User: The target is a DUF3717 domain-containing protein from Burkholderiales: MELTVIQIESAINYWRNRSPATGDELRLCPQASALGGTYARMIYEHRSTVLLDEMDSTARDAWHVFQTACSAV

The starting antibody Fv, numbered sequentially along each chain, is: VH: EVQLVQSGAEVKKPGSSVKVSCKASGGTFNSYLASWVRQAPGQGLEWMGAIVLLIDTINYAQKFQGRVTITADESTSTAYMELSSLRSEDTAVYYCARSPEGTPSLGYWGQGTLVTVSS VL: NFMLTQPHSVSESPGKTVTISCTRSSGSIGSNYVQWYQQRPGSAPTTVIYEDSKRLSGVPDRFSGSIDSSSNSASLTISGLKTEDEADYYCQSVDFSTENEIFGGGTKLTVL

Computed backbone of the complex, before any changes:
Amino acid sequence: MELTVIQIESAINYWRNRSPATGDELRLCPQASALGGTYARMIYEHRSTVLLDEMDSTARDAWHVFQTACSAV
Amino acid sequence: EVQLVQSGAEVKKPGSSVKVSCKASGGTFNSYLASWVRQAPGQGLEWMGAIVLLIDTINYAQKFQGRVTITADESTSTAYMELSSLRSEDTAVYYCARSPEGTPSLGYWGQGTLVTVSS
Amino acid sequence: NFMLTQPHSVSESPGKTVTISCTRSSGSIGSNYVQWYQQRPGSAPTTVIYEDSKRLSGVPDRFSGSIDSSSNSASLTISGLKTEDEADYYCQSVDFSTENEIFGGGTKLTVL
Repeated sequence: MELTVIQIESAINYWRNRSPATGDELRLCPQASALGGTYARMIYEHRSTVLLDEMDSTARDAWHVFQTACSAV
Repeated sequence: EVQLVQSGAEVKKPGSSVKVSCKASGGTFNSYLASWVRQAPGQGLEWMGAIVLLIDTINYAQKFQGRVTITADESTSTAYMELSSLRSEDTAVYYCARSPEGTPSLGYWGQGTLVTVSS
Repeated sequence: NFMLTQPHSVSESPGKTVTISCTRSSGSIGSNYVQWYQQRPGSAPTTVIYEDSKRLSGVPDRFSGSIDSSSNSASLTISGLKTEDEADYYCQSVDFSTENEIFGGGTKLTVL
């Protein structure tokens, strides 16, 4: 399964918006951080897609939670 | 369509600093990368550094490490590059470039900012 | 960081085809996408090719990009040359180990 850079960005934003419980000052939560690593690599490699199997397990799990949240609407 | 508009030309003395701005306008802005590239008179393009805007990750070319600072303000859609300890060799046109929507590659370039360093 | 090496200049007649090479010094050219930029005299660069072979919107289909693993190089090919194609052309890629953008030295295309 291929994910686009836009899909990864949307997942990062989903988790960033779920992080503010400790105030407005932001550190990326573990899920956003793992997706952030995938995102940064895609940007610097100039890749528009990544295979789900290329992502580490934390990033994959973070993606699946986001995907489920979007589909529930 | 997105346009990149840079701040105006500057004349600087050696030892001073310059800060160049690059504002995205003309539509919904969603850029993945803001990159700074300079061009000395008669020379090629030289990469200075870039910021990945979503996660605020910054990389500098080794040559400029310690003299360049790249920042961005998402609320104004503006990226900045500041170069310190200026010398005559820093006389160049400074370009910002940003990725188009849907691809992480540089697609759009600003008009350039001439910085002249002279005593 | 690896280097990208381009010929200093190339020339060709209107209507003909020119190829500009971009050779990577270490590591595989295929490991990272290659972009191509056009810079007309007195103007800012513009993007012609991204992701090895994709044209930016508005770029004529006579511009094409390709990769050759055997020579470890990328190429920009311009067919049906027009006088307005006279410009400097730069290849660019990313060195993944440093996440630095690497530009080739540039090629001046003259259309005679």

Model: All structures and outcomes here are computed predictions, and none is confirmed by experiment.

User: Does mutating VH tyrosine 32 to arginine and VH valine 52 to methionine improve or worsen binding?

Model: It improves predicted binding, and this mutant becomes the reference, the best design so far, on which further mutants build. The starting design has no reliable pose. Now VH Arg32 forms a salt bridge with target Glu9, while VH Met52 lies against target Ala40, Ile43 and Tyr44, a largely hydrophobic helical patch. Either mutation could be responsible.

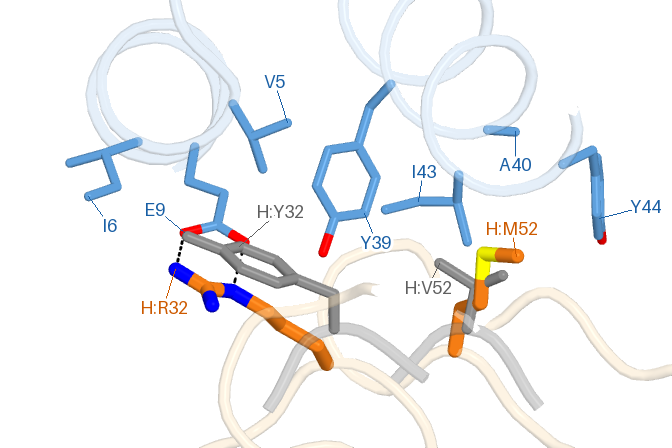
VH tyrosine 32 to arginine and valine 52 to methionine, with old side chains gray, new ones orange, and target residues including Glu9 and Tyr44 blue. Only one of the repeated predictions is pictured each time, with dashes for its possible hydrogen bonds; the description keeps to bonds found in a majority of the models.

User: Is VH arginine 32 to leucine, VH leucine 54 to aspartate and VL glutamate 99 to valine a gain or a loss?

Model: A large predicted loss, with no dependable pose. In the reference, VH Leu54 touches target Glu9, Ile12 and Tyr39, and VL Glu99 touches target Tyr44. Removing the salt bridge while placing an acid near target Glu9 plausibly hurts.

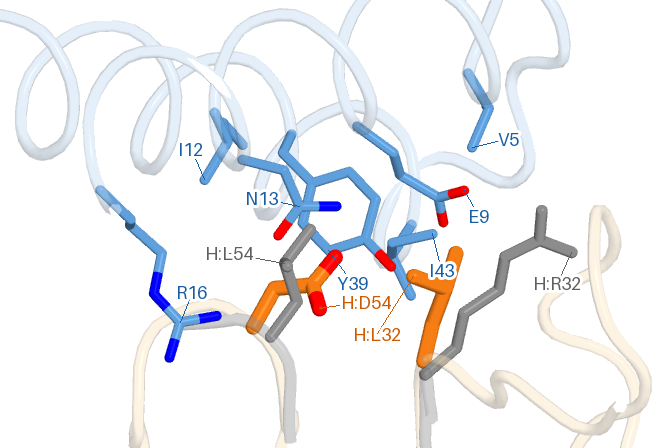
VH arginine 32 to leucine and leucine 54 to aspartate, overlaid on the reference pose near target Glu9 and Ile12.

User: Assume VH methionine 52 to tryptophan, VH isoleucine 55 to methionine and VL glutamate 99 to serine. Is binding predicted to drop?

Model: Yes, it is predicted to drop sharply, and the pose becomes uncertain. VH Ile55 normally nestles against target Gly36, Tyr39 and Ala40, beside VH Met52. Bulkier or longer side chains may crowd this helix, though no single mutation can be blamed.

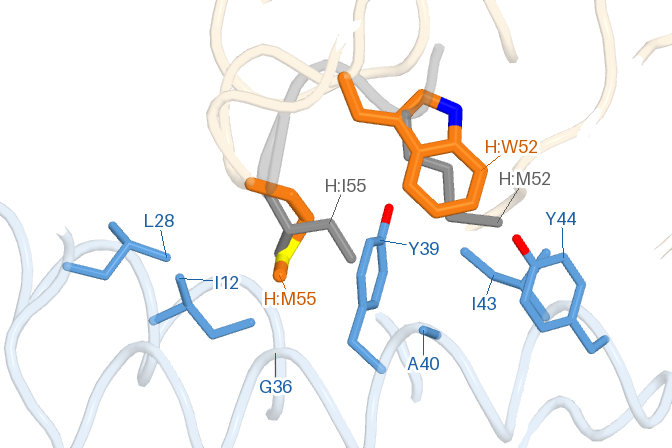
VH methionine 52 to tryptophan and isoleucine 55 to methionine, near target Gly36 and Ala40.

User: Where does VH arginine 32 to leucine with VL glutamate 99 to arginine stand?

Model: Behind the reference in predicted binding, without a trustworthy pose. Leucine cannot pair with target Glu9, and the charge beside target Tyr44 is reversed. Either could matter.

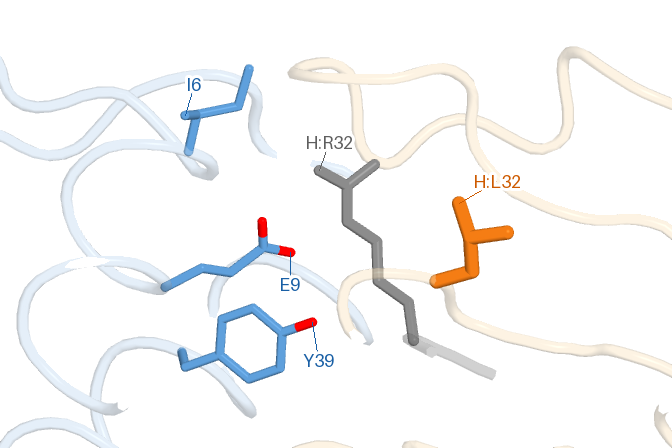
VH arginine 32 to leucine, near target Glu9.

User: Is binding enhanced by VH arginine 32 to glutamine, leucine 54 to threonine and glycine 102 to alanine?

Model: No, predicted binding is diminished, and the pose is unresolved. Glutamine lacks the charge that complements target Glu9, and threonine offers target Ile12 and Tyr39 less hydrophobic surface. VH Gly102 has no consistent contact to lose.

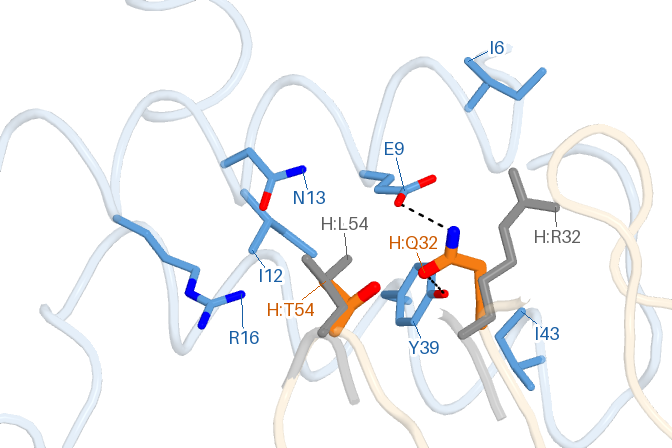
VH arginine 32 to glutamine and leucine 54 to threonine, near target Glu9 and Ile12.

User: Does VH arginine 32 to valine alone improve or worsen binding?

Model: It worsens predicted binding and leaves no reliable pose. This isolates the position, and the likely cause is losing the salt bridge to target Glu9 with nothing to compensate.

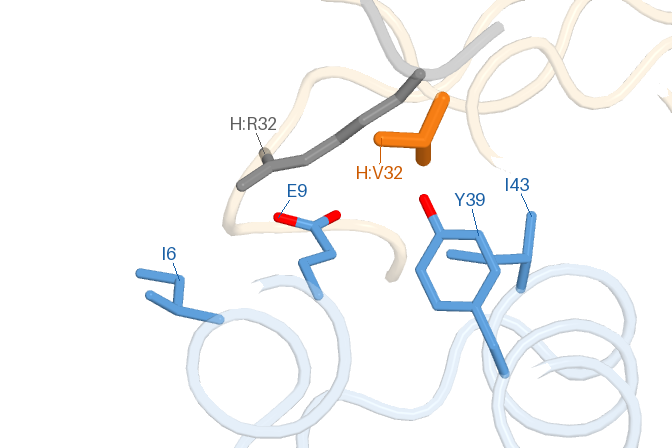
VH arginine 32 to valine, near target Glu9 and Ile43.

User: Is VH arginine 32 to glutamine with VL phenylalanine 96 to tyrosine a gain or a loss?

Model: A predicted loss, again with uncertain placement. The charge facing target Glu9 disappears, and the ring touching target Tyr44 gains a hydroxyl. Their effects cannot be separated.

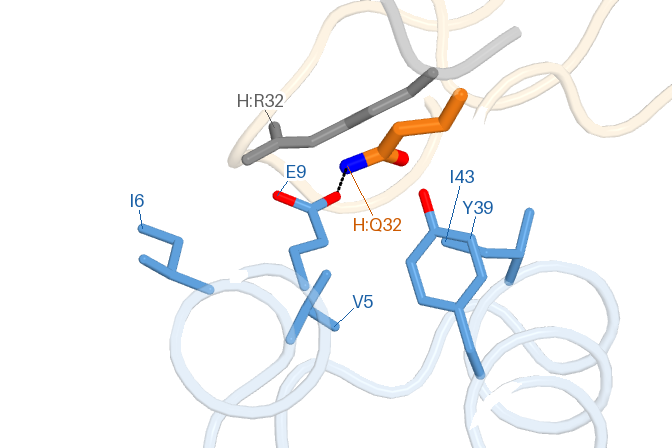
VH arginine 32 to glutamine, near target Val5 and Glu9.

User: Assume VH arginine 32 to proline and methionine 52 to isoleucine. Is binding predicted to drop?

Model: No, it is predicted to stay about level, so the reference stands. VH Pro32 meets target Ile43, and VH Ile52 adds target Tyr39 to methionine's contacts. Target Tyr44 gains VH Asn59 and loses VL Phe96. Hydrophobic packing may offset the missing salt bridge.

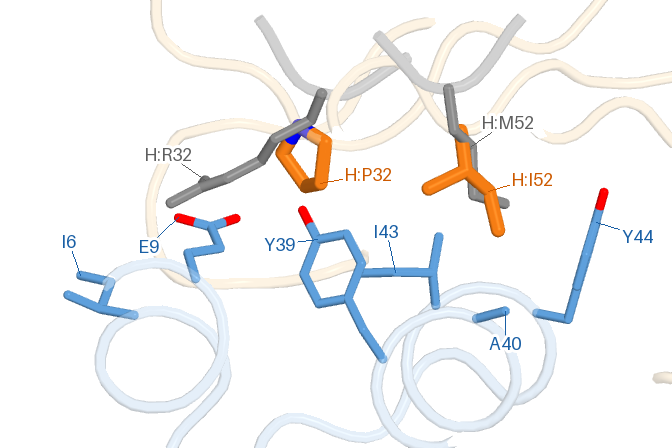
VH arginine 32 to proline and methionine 52 to isoleucine, near target Tyr39 and Ile43.

User: Where does VH arginine 32 to lysine, leucine 54 to isoleucine and glycine 102 to aspartate stand?

Model: Behind the reference, by prediction, with no settled pose. Keeping a positive charge for target Glu9 is not enough here. Lysine's shorter reach, isoleucine's different branching or the new acid in CDR-H3 could each contribute.

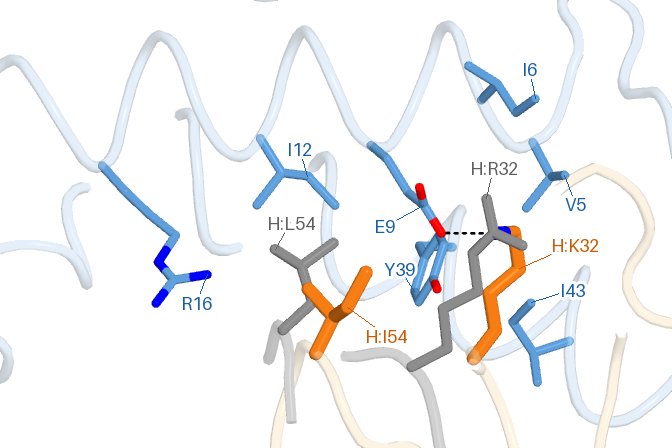
VH arginine 32 to lysine and leucine 54 to isoleucine, near target Glu9 and Ile12.

User: Is binding enhanced by VL phenylalanine 96 to tryptophan?

Model: No, predicted binding is essentially unaltered. The larger ring keeps target Tyr44 and reaches target Arg41, while VH Asn59 replaces VL Glu99 against that tyrosine. The apparently even trade is not kept.

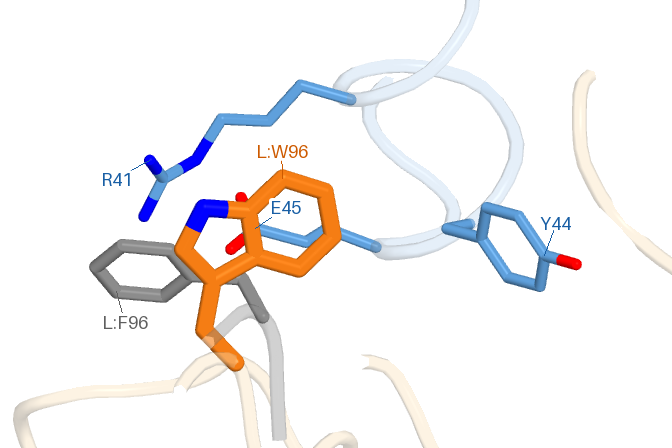
VL phenylalanine 96 to tryptophan near target Arg41 and Tyr44, with the reference overlaid on the new pose.

User: Does VL glutamate 99 to tyrosine improve or worsen binding?

Model: Neither; it is predicted to be neutral and is not retained. Tyrosine touches target Glu45 as well as Tyr44, and VL Val94 and Glu101 reach target His46. Losses may cancel this, including the backbone hydrogen bond between VH Leu54 and target Arg16.

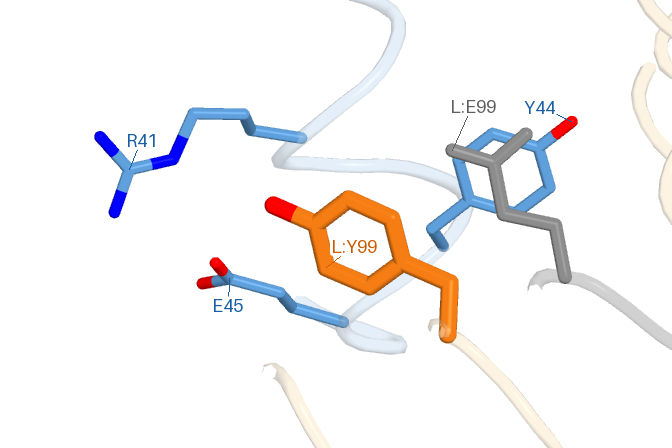
VL glutamate 99 to tyrosine, near target Tyr44 and Glu45.

User: Is VH threonine 57 to aspartate a gain or a loss?

Model: A predicted gain, making this the new reference. Threonine only grazes target Tyr44, and aspartate only grazes target Ala40, so the contacts do not explain it.

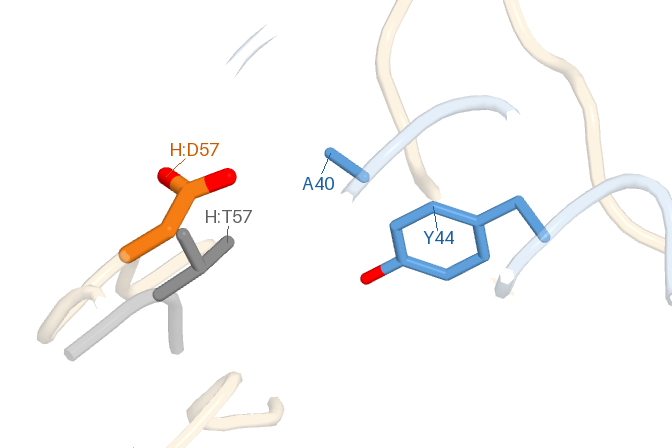
VH threonine 57 to aspartate, near target Ala40 and Tyr44.

User: Assume VH glutamate 101 to serine. Is binding predicted to drop?

Model: No, it is predicted to stay level, and glutamate remains. Serine removes a negative charge near target Glu9 but makes no lasting contact, suggesting that the repulsion costs little.

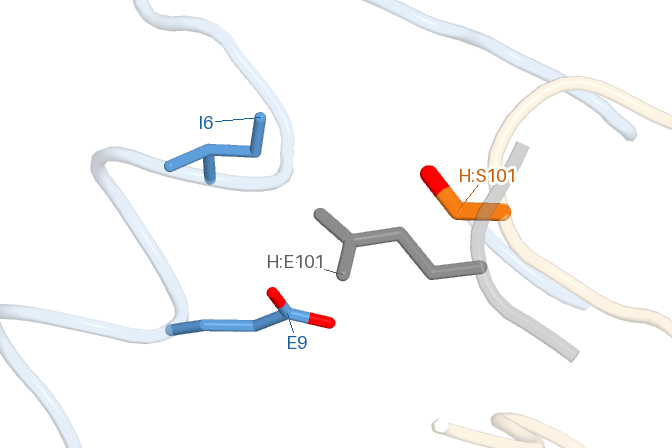
VH glutamate 101 to serine, near target Ile6 and Glu9.

User: Where does VH serine 105 to proline stand?

Model: Ahead in predicted binding, so it becomes the reference. This CDR-H3 residue shifts from target His46 to Tyr44, while VH Leu54 loses its backbone hydrogen bond to target Arg16. Proline may help by stiffening the loop or by resting against the aromatic ring.

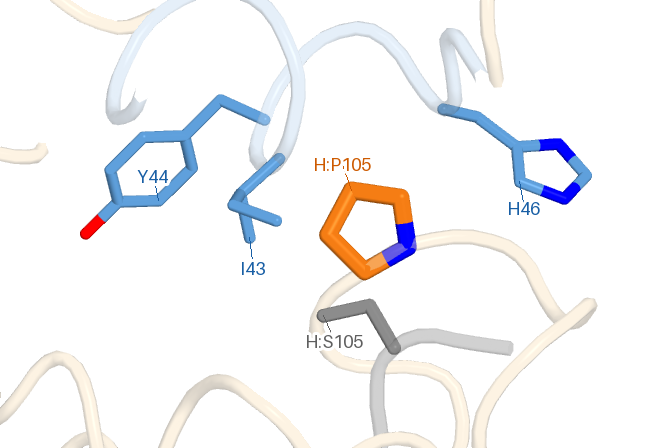
VH serine 105 to proline, near target Tyr44 and His46.

User: Is binding enhanced by VH methionine 52 to valine?

Model: No, modelled binding is essentially unaltered, and the reference holds. Valine gives up target Ala40 but keeps Tyr39, Ile43 and Tyr44. VH Leu33 picks up target Ile43, and VH Leu54 regains its hydrogen bond. This hints that VH Arg32 drives the first mutant's gain, although the background differs.

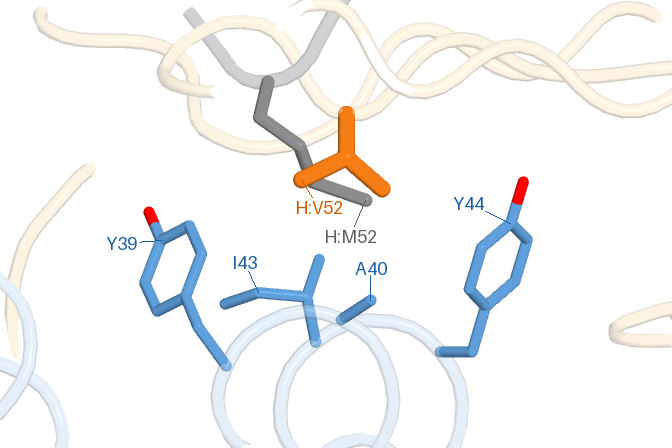
VH methionine 52 to valine, near target Ala40 and Ile43.

User: Is VH methionine 52 to valine, VH isoleucine 58 to threonine and VL phenylalanine 96 to serine a gain or a loss?

Model: A large predicted gain, and all three are kept. VL Ser96 exchanges phenylalanine's packing on target Arg41, Tyr44 and Glu45 for a hydrogen bond to that glutamate. VH Thr58 brushes target Tyr44, where isoleucine has no steady contact. Backbone hydrogen bonds also join VH Asp57 to target Tyr44 and VH Leu54 to target Arg16. Since valine alone is neutral, the gain probably involves one or both other mutations.

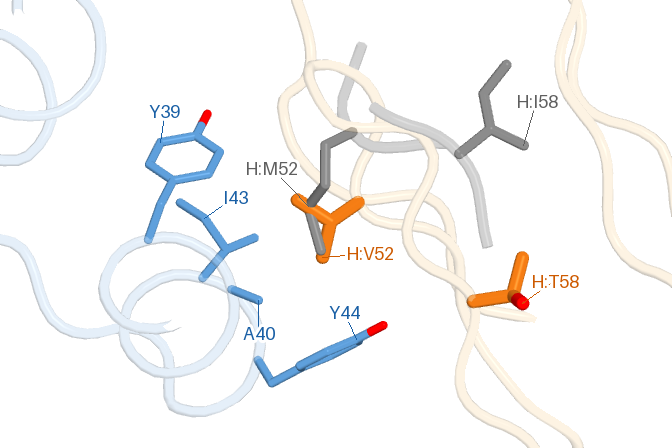
VH methionine 52 to valine and isoleucine 58 to threonine, near target Tyr39 and Tyr44.

User: Which design is best overall?

Model: That last mutant, predicted to bind far better than the start. It carries VH Arg32, Asp57, Thr58 and Pro105 with VL Ser96: VH: EVQLVQSGAEVKKPGSSVKVSCKASGGTFNSRLASWVRQAPGQGLEWMGAIVLLIDDTNYAQKFQGRVTITADESTSTAYMELSSLRSEDTAVYYCARSPEGTPPLGYWGQGTLVTVSS VL: NFMLTQPHSVSESPGKTVTISCTRSSGSIGSNYVQWYQQRPGSAPTTVIYEDSKRLSGVPDRFSGSIDSSSNSASLTISGLKTEDEADYYCQSVDSSTENEIFGGGTKLTVL

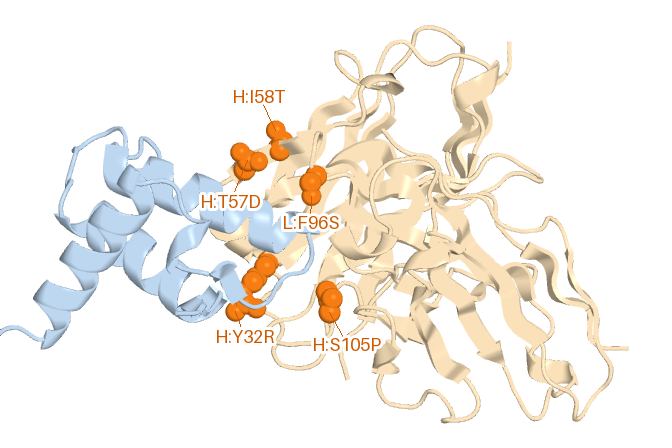
The final complex, target pale blue and binder pale orange, with side chains that differ from the start as orange spheres.

User: What does this target want from a binder?

Model: The predictions favor hydrophobic packing on target Tyr39, Ile43 and Tyr44, supplied by aliphatic side chains at VH 33, 52, 54 and 55. Valine or methionine serves at VH 52. Around that patch, they favor arginine at VH 32 for target Glu9, aspartate at VH 57, which joins VH Asn59 in hydrogen bonding to target Tyr44, and proline at VH 105, which ends up against target His46. In the best design, small polar VL Asn32 and Ser96 hydrogen bond to target Glu45.

The predictions discourage removing VH Arg32 without compensating packing. Tryptophan at VH 52 and polar residues at VH 54 also look risky, though they appear only alongside other mutations. Larger aromatics at VL 96 or 99 reach more of the target without a predicted benefit.